# Designing an antibody against a bacterial FeoA domain protein

How can an antibody grip a surface that mixes oily side chains with positive charges? This site on a bacterial FeoA domain protein presents helices, strands and loops in which leucines and methionines lie among arginines. A binder must cover the nonpolar parts while accommodating charged groups that are costly to take out of water.

Target sequence: MSLTDVQGGKRVRFVAVDGGRVLQGRLAALGLVPGAEIQVVQNEGRGPVILSVGSSRMALGRGMADKILVI

Starting antibody Fv: VH: QVQLVQSGGEVKKPGASVKVSCKASGYRFEYDAYSWVRQAPGQGLEWMGWINPARGTYNYEQKFQGRVTMTTDTSTGTAYMELRSLTSDDTAVYYCARGYYIHVPSGVVILEDVWGQGTTVTVSS VL: DIQLTQSPDSLAVSLGERATINCKSSQSLYDEDLEKDILAWYQQKPGQPPKLLIYWADFRHSGVPDRFSGSGSGTDFTLTISSLQAEDVAVYYCQQTNLNPFTFGGGTKVDIK

Computed backbone of the complex, before any changes:
């Protein structure tokens, strides 16, 4: 499923991003690697998705979040 | 619930220093930034800088560079701001604020969502 | 540095009427990663610390009444109070956190007419 489909408060795992190597590298540097556990902190159905990975908090605009596959 | 409680008001002479404390409760202190903002009597808000204890990073507004030191004590959950070489222009209410710290792929975004009650510092001869 | 210019400096509005406050930035506040403008609005009542109302230009912070709304993009932003209440008498500030150093607008005082 896409990250934008995940309700706030739910935990999912990062599978992949539909993007180039630069984007993949930037996400990996923030801890978004295959199998990483994500807690979705905020998803209001519009605007950025806020998520937690480890002890770090990250936000992604909806365009980028739509490209992220989770399970 | 997240709360920030600041130290009490102080009266200082020109040339002295002041150190204001800001004790956090209701969340894990080390994950967020702590901003300092001051307000002179009858004036607007002036941002001074922020510090993130977990990442060891900080940013000070240029006019305070060299006169301000922002520190934290994670064991007590307390942020500090020390301002040196005080003048009458430094008379103000000093606020701390929790900076909700958010990574984005190209940097960091900070939301100052919880504020302390303020500490009045008066500098007079 | 990014300058924020608020207008008007003060306004008086009758109870139940609409109050409109503008904030203009010297450069764009748009963040491409968030796809949002990094602008916040604060309310400050006499003797109190600022209180966050709006972030990312148009997101209402938790617990803020629906009568408060933010709008605008790029360099031009608006805070609207759709039906002014007595407890809304305060000074309102915009703030950008898009670029260090963070900067505030000069403030807009809202009073009841």
């Amino acid at each position: 499923m896409s990250l934008t489909d995940v309700q706030g408060g739910k935990r999912v795992r990062f599978v992949a991003v539909d993007g180039g190597r630069v984007l993949q590298g930037r996400l990996a540097a923030l801890g978004l690697v295959p199998g990483a556990e994500i807690q979705v902190v905020q998803n209001e159905g519009r605007g950025p998705v806020i998520l937690s990975v480890g002890s770090s908090r990250m936000a992604l605009g909806r365009g980028m979040a739509d490209k992220i596959l989770v399970i | 619930q997240v709360q920030l409680v600041q130290s009490g008001g102080e009266v200082k002479k020109p040339g002295a220093s002041v150190k204001v404390s800001c004790k956090a409760s209701g969340y894990r202190f080390e994950y967020d930034a702590y901003s300092w903002v001051r307000q002179a009597p009858g004036q607007g808000l002036e941002w001074m800088g922020w510090i993130n204890p977990a990442r060891g990073t900080y940013n000070y507004e240029q006019k305070f560079q060299g006169r301000v030191t922002m520190t934290t004590d994670t064991s007590t959950g307390t942020a500090y701001m020390e301002l040196r070489s005080l003048t009458s222009d430094d008379t103000a209410v000093y606020y701390c604020a929790r900076g909700y710290y958010i990574h984005v792929p190209s940097g960091v975004v900070i939301l100052e969502d919880v504020w302390g009650q303020g500490t009045t510092v008066t500098v007079s001869s | 540095d990014i300058q924020l210019t608020q207008s008007p400096d003060s306004l008086a509005v009758s109870l139940g009427e609409r109050a409109t406050i503008n904030c203009k930035s010297s450069q764009s506040l748009y963040d491409e990663d968030l796809e949002k403008d990094i602008l916040a609005w604060y309310q400050q009542k006499p003797g109190q610390p600022p209180k966050l109302l709006i972030y990312w230009a148009d997101f209402r912070h938790s617990g803020v009444p629906d009568r408060f709304s933010g709008s605008g993009s790029g360099t031009d932003f608006t805070l609207t109070i759709s039906s002014l209440q007595a407890e809304d008498v305060a000074v309102y500030y915009c703030q950008q956190t898009n670029l260090n150093p963070f900067t505030f607008g000069g403030g807009t005082k809202v009073d009841i007419k």

All the structures and binding outcomes here are computed, and none has been measured. H: and L: mark the antibody's heavy and light chains, each numbered sequentially, and unprefixed residues belong to the target. Each design is compared with the parent sequence, the best one up to that point.

## L:Asp58 to Lys

What happens when L:Asp58, in CDR-L2, becomes Lys?

The design is predicted to bind much more weakly. The aspartate forms a salt bridge and a backbone hydrogen bond with Arg46, in a target loop, whereas lysine finds no lasting contact. L:Phe59 also leaves Glu44 and Arg46. Losing the charge pair probably loosens this edge of the interface, so the aspartate stays.

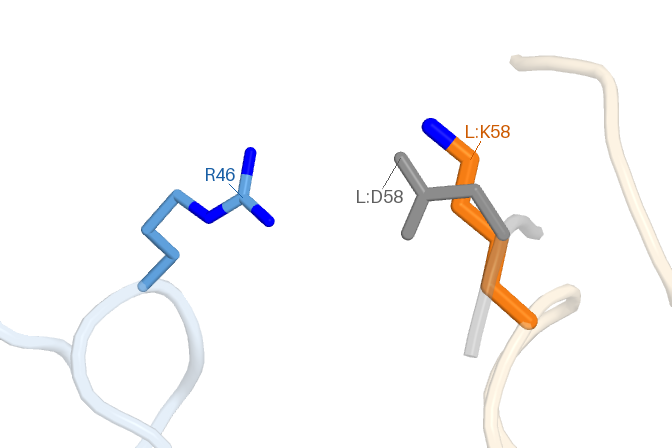
L:Asp58 to Lys near Arg46, with the old side chain gray, the new one orange and target residues blue. These views use one predicted model apiece and draw its polar contacts as dashes; the text follows the consensus of the predictions, so the two can differ.

## H:Ser106 to Leu and L:Asp58 to Val

How does the antibody fare with Leu for H:Ser106 in CDR-H3 and Val for L:Asp58?

Predicted binding is far weaker, and neither change is kept. The leucine rests against Arg26, which serine only grazes, but valine gives up the bonds to Arg46, and L:Phe59 loses Glu44. The missing salt bridge is a likely cause, though the paired changes cannot be judged separately.

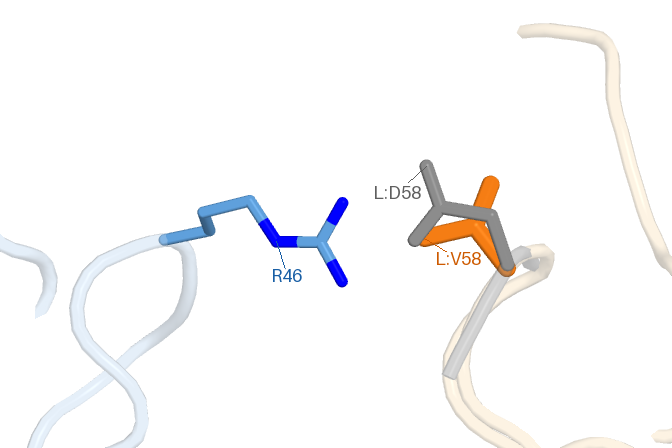
L:Asp58 to Val, shown with Arg46.

## H:Tyr101 to Met

What does Met do in place of H:Tyr101, in CDR-H3?

This design is expected to bind more weakly and is set aside. Both residues hydrogen-bond through the backbone to Arg57, on a target strand, although neighboring H:Ile102 no longer lies against that arginine. The tyrosine ring may help shape the loop, but the contacts give no clear explanation.

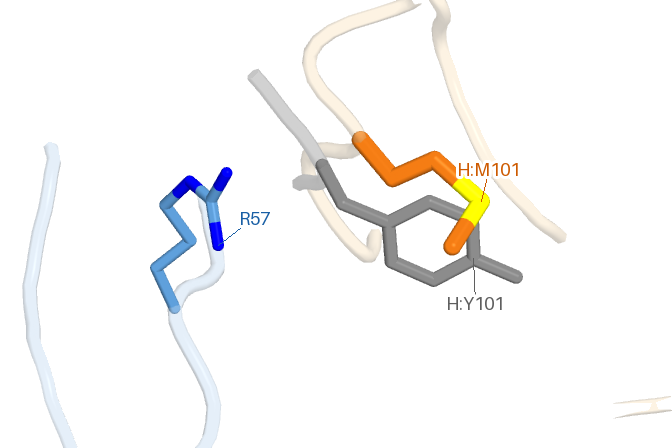
H:Tyr101 to Met, shown with Arg57.

## H:Tyr31 to Met

And if Met replaces H:Tyr31, in CDR-H1?

The antibody is predicted to bind more tightly, and this becomes the parent sequence. Tyrosine sits against Ser55, while methionine only brushes Ser55 and Arg57, and H:Ile102 loses its contact with Arg57. A flexible side chain might fit more easily here, but the contacts do not account for the gain.

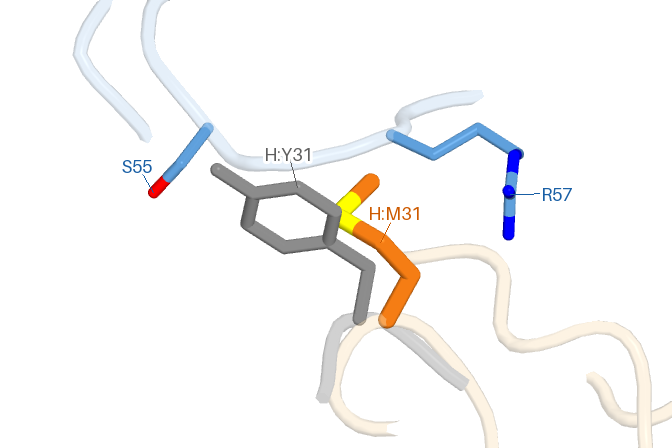
H:Tyr31 to Met, shown with Ser55 and Arg57.

## H:Tyr100 to Phe

What follows from changing H:Tyr100, in CDR-H3, to Phe?

Modelled binding is weaker, so tyrosine remains. Either ring lies against Arg57, but phenylalanine lacks the hydroxyl and loses the hydrogen bond to it. Since that is the only chemical difference, the hydroxyl appears to be a useful partner for the arginine.

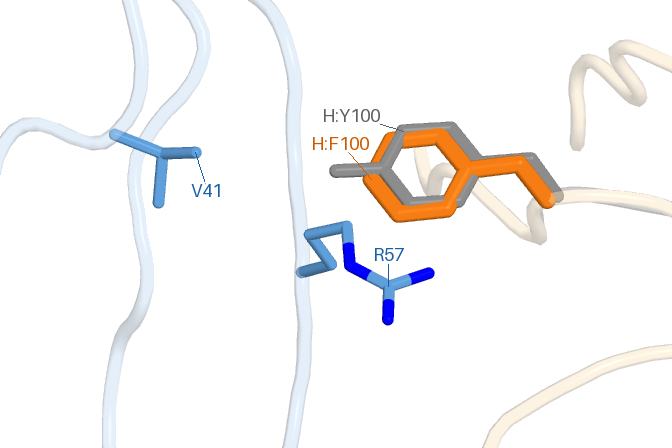
H:Tyr100 to Phe, shown with Val41 and Arg57.

## L:Asp58 to Tyr

How does Tyr perform in place of L:Asp58?

It is predicted to bind more weakly and is not adopted. The bonds to Arg46 disappear with nothing steady in their place. L:Phe59 loses Glu44, and the framework residue L:Tyr55 loses its hydrogen bond to Gln42. Positive, aliphatic and aromatic replacements all forfeit the salt bridge, suggesting that negative charge matters here.

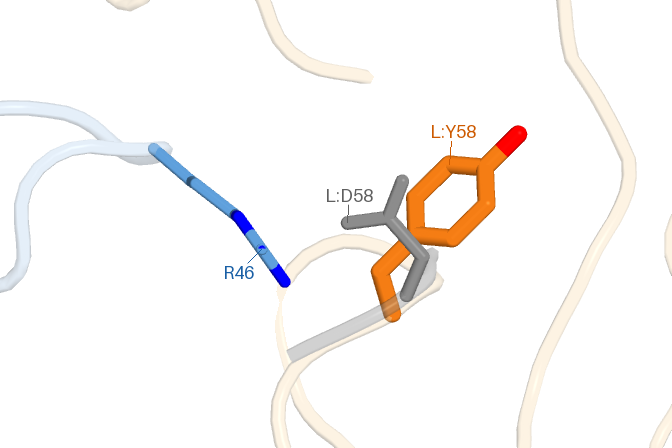
L:Asp58 to Tyr, shown with Arg46.

## H:Tyr101 to Glu

What comes of changing H:Tyr101 to Glu?

Much weaker binding is predicted, and tyrosine stays. The backbone hydrogen bond to Arg57 survives, but glutamate makes no salt bridge, and L:Phe59 slips off Pro48. As with methionine, losing the ring may unsettle the loop, and an unpaired charge could add to the cost.

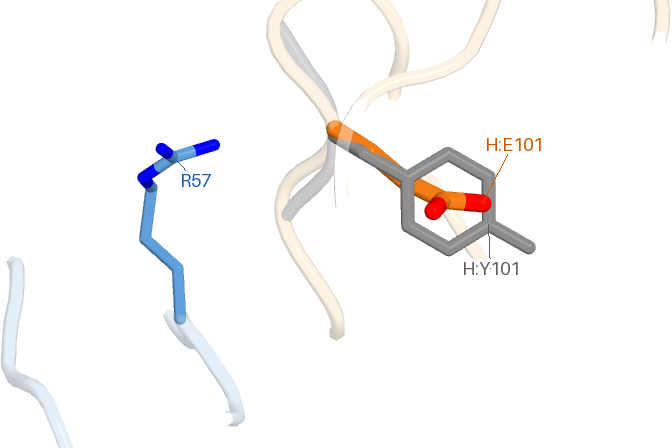
H:Tyr101 to Glu, shown with Arg57.

## H:Pro105 to Leu

What is the effect of Leu at H:Pro105, in CDR-H3?

The design is expected to bind more tightly and becomes the parent sequence. Proline touches Arg26, Leu60 and Met64. Leucine keeps Arg26 and Met64, drops Leu60 and adds a backbone hydrogen bond to Arg26. Elsewhere, L:Asp33 gains a salt bridge with Arg26 and H:Ile102 regains Arg57, while L:Glu35 stops resting on Gly61. Removing proline's constraint may let the loop settle against the target's helices while keeping a nonpolar side chain there.

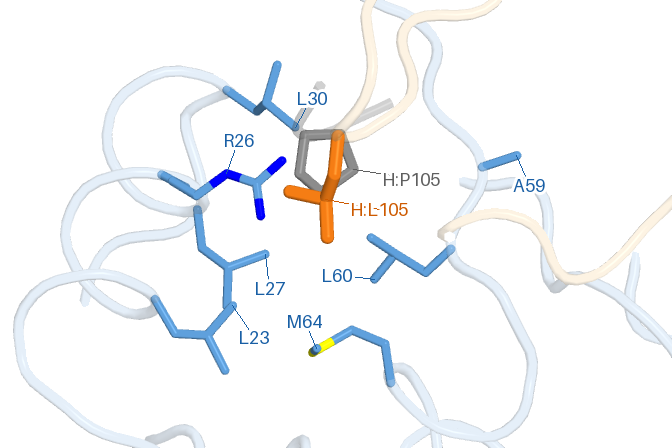
H:Pro105 to Leu, shown with Leu23, Arg26, Leu27, Leu30, Leu60 and Met64.

## H:Leu105 to Ser

What if the new H:Leu105 becomes Ser?

Predicted affinity falls sharply, so leucine is retained. Serine hydrogen-bonds to Arg26 but loses the close fit against Arg26 and Met64. Freedom from proline therefore seems insufficient: this leucine-rich patch apparently needs nonpolar bulk.

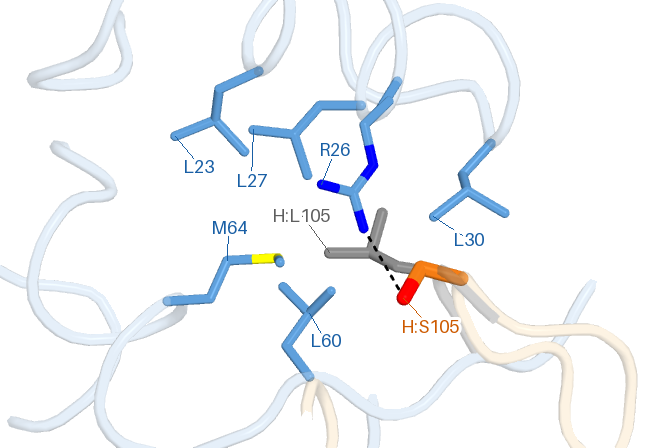
H:Leu105 to Ser, shown with Leu23, Arg26, Leu27, Leu30, Leu60 and Met64.

## H:Ala54 to Lys and H:His103 to Lys

What do lysines do at both H:Ala54, in CDR-H2, and H:His103, in CDR-H3?

The design is predicted to bind about as tightly as before, and the parent sequence stands. H:Lys54 hydrogen-bonds to Ser55, where alanine has no lasting contact. H:Lys103 keeps histidine's contacts with Leu30 and Met58 and its backbone pairing with Arg57 and Ala59, and it also touches and hydrogen-bonds to Ser56. The new bonds may merely repay the cost of pulling polar groups from water.

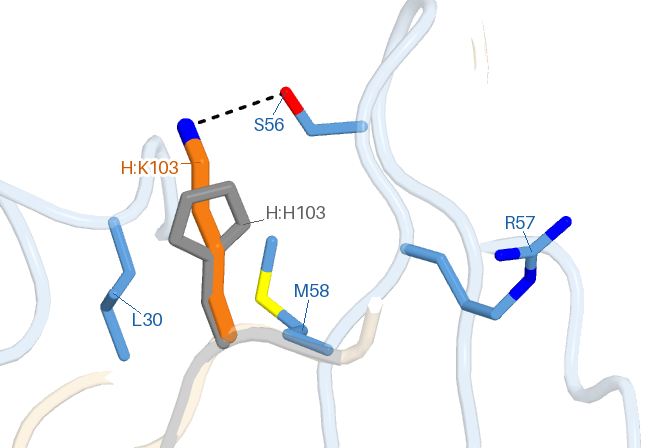
H:His103 to Lys, shown with Leu30, Ser56, Arg57 and Met58.

## H:Asp32 to Trp

How does the interface respond to Trp at H:Asp32, in CDR-H1?

Modelled binding is far weaker, and aspartate stays. Its salt bridge with Arg57 gives way to a glancing contact. H:Tyr100 and H:Tyr101 lose their hydrogen bonds to Arg57, and H:Ile102 loses contact too, although H:Met31 gains a backbone hydrogen bond to it. The aspartate probably positions the arginine for its other partners, an arrangement that a bulky neutral ring disrupts.

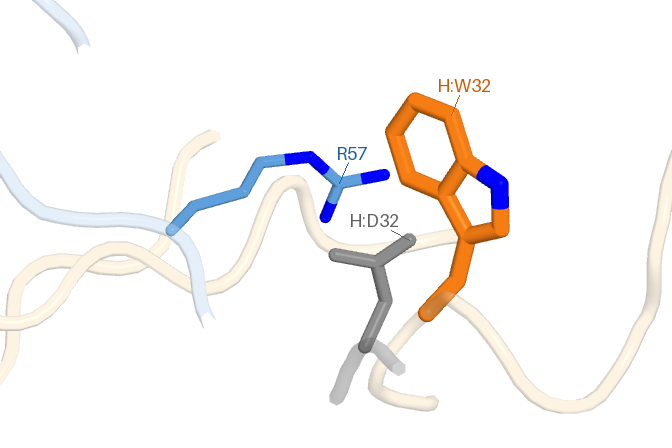
H:Asp32 to Trp, shown with Arg57.

## H:Tyr101 to Gln and H:Ile102 to Lys

What happens in CDR-H3 with Gln for H:Tyr101 and Lys for H:Ile102?

The pair is expected to bind much more weakly and is dropped. Glutamine keeps the backbone hydrogen bond to Arg57. Lysine touches Met58 and Ala59 as isoleucine does, but trades Arg57 for Ile50, and L:Phe59 loses Pro48. The lost ring, a charge in nonpolar surroundings, or both could be responsible.

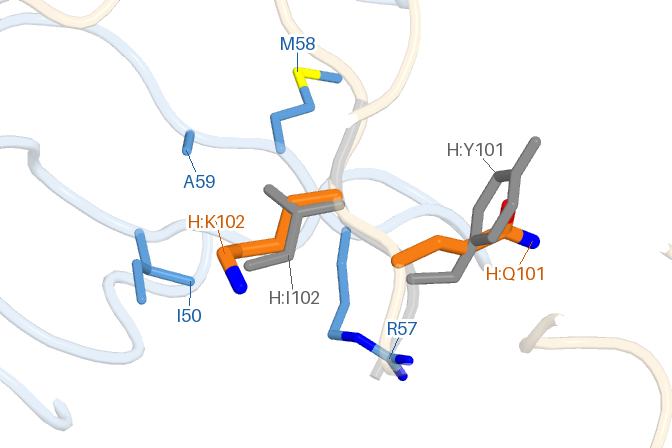
H:Tyr101 to Gln and H:Ile102 to Lys, shown with Ile50, Arg57, Met58 and Ala59.

## H:Ile102 to Leu and H:Val104 to Thr

How does the same loop fare with Leu for H:Ile102 and Thr for H:Val104?

Tighter binding is predicted, and both changes enter the parent sequence. Leucine keeps Arg57 and Ala59 and exchanges Met58 for Ile50. Threonine, like valine, only skims Ala59, and now brushes Leu30 too. H:Leu105 also reaches Leu27 and Leu60. The loop seems to sit more snugly on the nonpolar surface, though neither change can be credited alone.

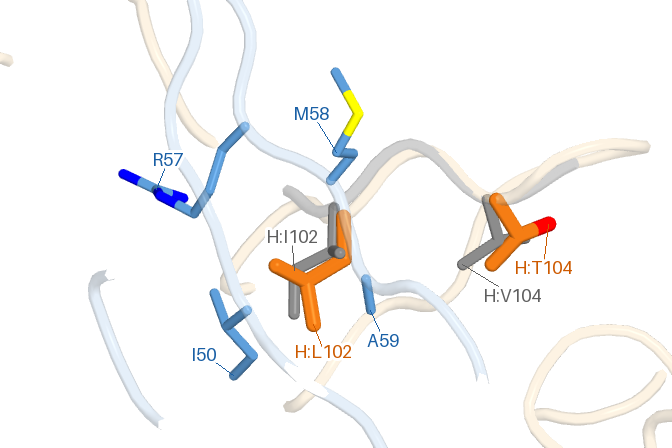
H:Ile102 to Leu and H:Val104 to Thr, shown with Ile50, Arg57, Met58 and Ala59.

## H:Leu102 to Glu

What results from changing H:Leu102 to Glu?

The antibody is predicted to bind far more weakly, so leucine remains. Glutamate loses Ile50 and Ala59 and only grazes Arg57, forming no salt bridge. Despite the nearby positive charge, this position appears to need a hydrophobic side chain.

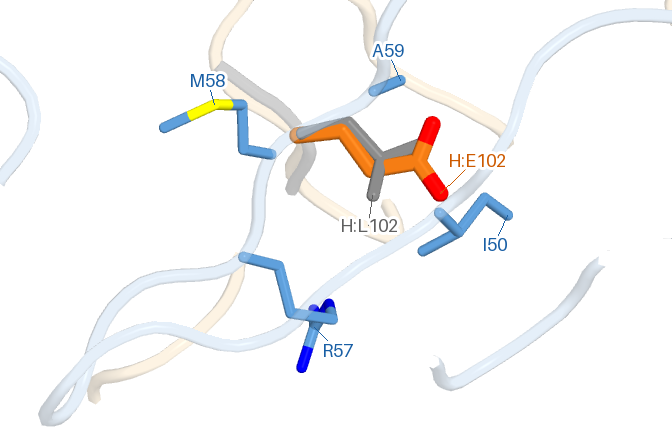
H:Leu102 to Glu, shown with Ile50, Arg57, Met58 and Ala59.

## H:Arg55 to Ser

What does Ser do in place of H:Arg55, in CDR-H2?

Predicted binding is essentially unchanged, as is the parent sequence. Neither residue contacts the target steadily, which probably explains why size and charge matter little in this swap.

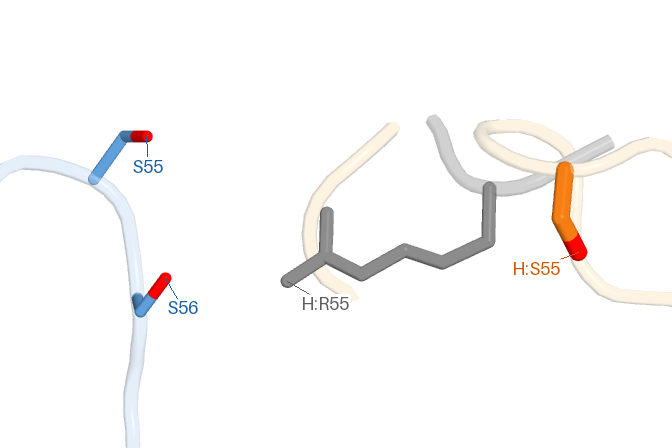
H:Arg55 to Ser, shown with the target's Ser55 and Ser56.

## The best design

The best design carries H:Tyr31 to Met, H:Ile102 to Leu, H:Val104 to Thr and H:Pro105 to Leu. It is predicted to bind much more tightly than the starting antibody, and its interface is modelled with confidence.

Final sequence: VH: QVQLVQSGGEVKKPGASVKVSCKASGYRFEMDAYSWVRQAPGQGLEWMGWINPARGTYNYEQKFQGRVTMTTDTSTGTAYMELRSLTSDDTAVYYCARGYYLHTLSGVVILEDVWGQGTTVTVSS VL: DIQLTQSPDSLAVSLGERATINCKSSQSLYDEDLEKDILAWYQQKPGQPPKLLIYWADFRHSGVPDRFSGSGSGTDFTLTISSLQAEDVAVYYCQQTNLNPFTFGGGTKVDIK

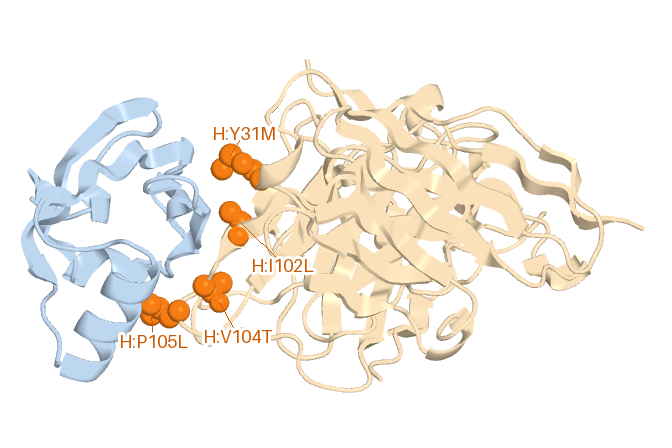
The whole final complex, with the target pale blue, the antibody pale orange and side chains that differ from the start as orange spheres.

## What does this target want from a binder?

The predictions favor well-placed partners for its arginines. Arg57 is best served by an acid at H:32 and a ring with a hydroxyl at H:100. Arg46 calls for aspartate at L:58, beside L:Phe59 and L:Trp56, which cover the surrounding loop.

They also favor nonpolar bulk in CDR-H3: leucine at H:102 against Ile50, Arg57 and Ala59, and leucine at H:105 against Leu23, Arg26, Leu27, Leu60 and Met64. Between them, H:103 pairs its backbone with the target strand. Tyrosine at H:101 and methionine at H:31 are preferred for reasons the contacts leave unclear.

The changes to avoid, on these predictions, are removing the aspartates at H:32 or L:58, giving up the tyrosines at H:100 or H:101, placing a charge at H:102, or shrinking H:105 to a small polar residue.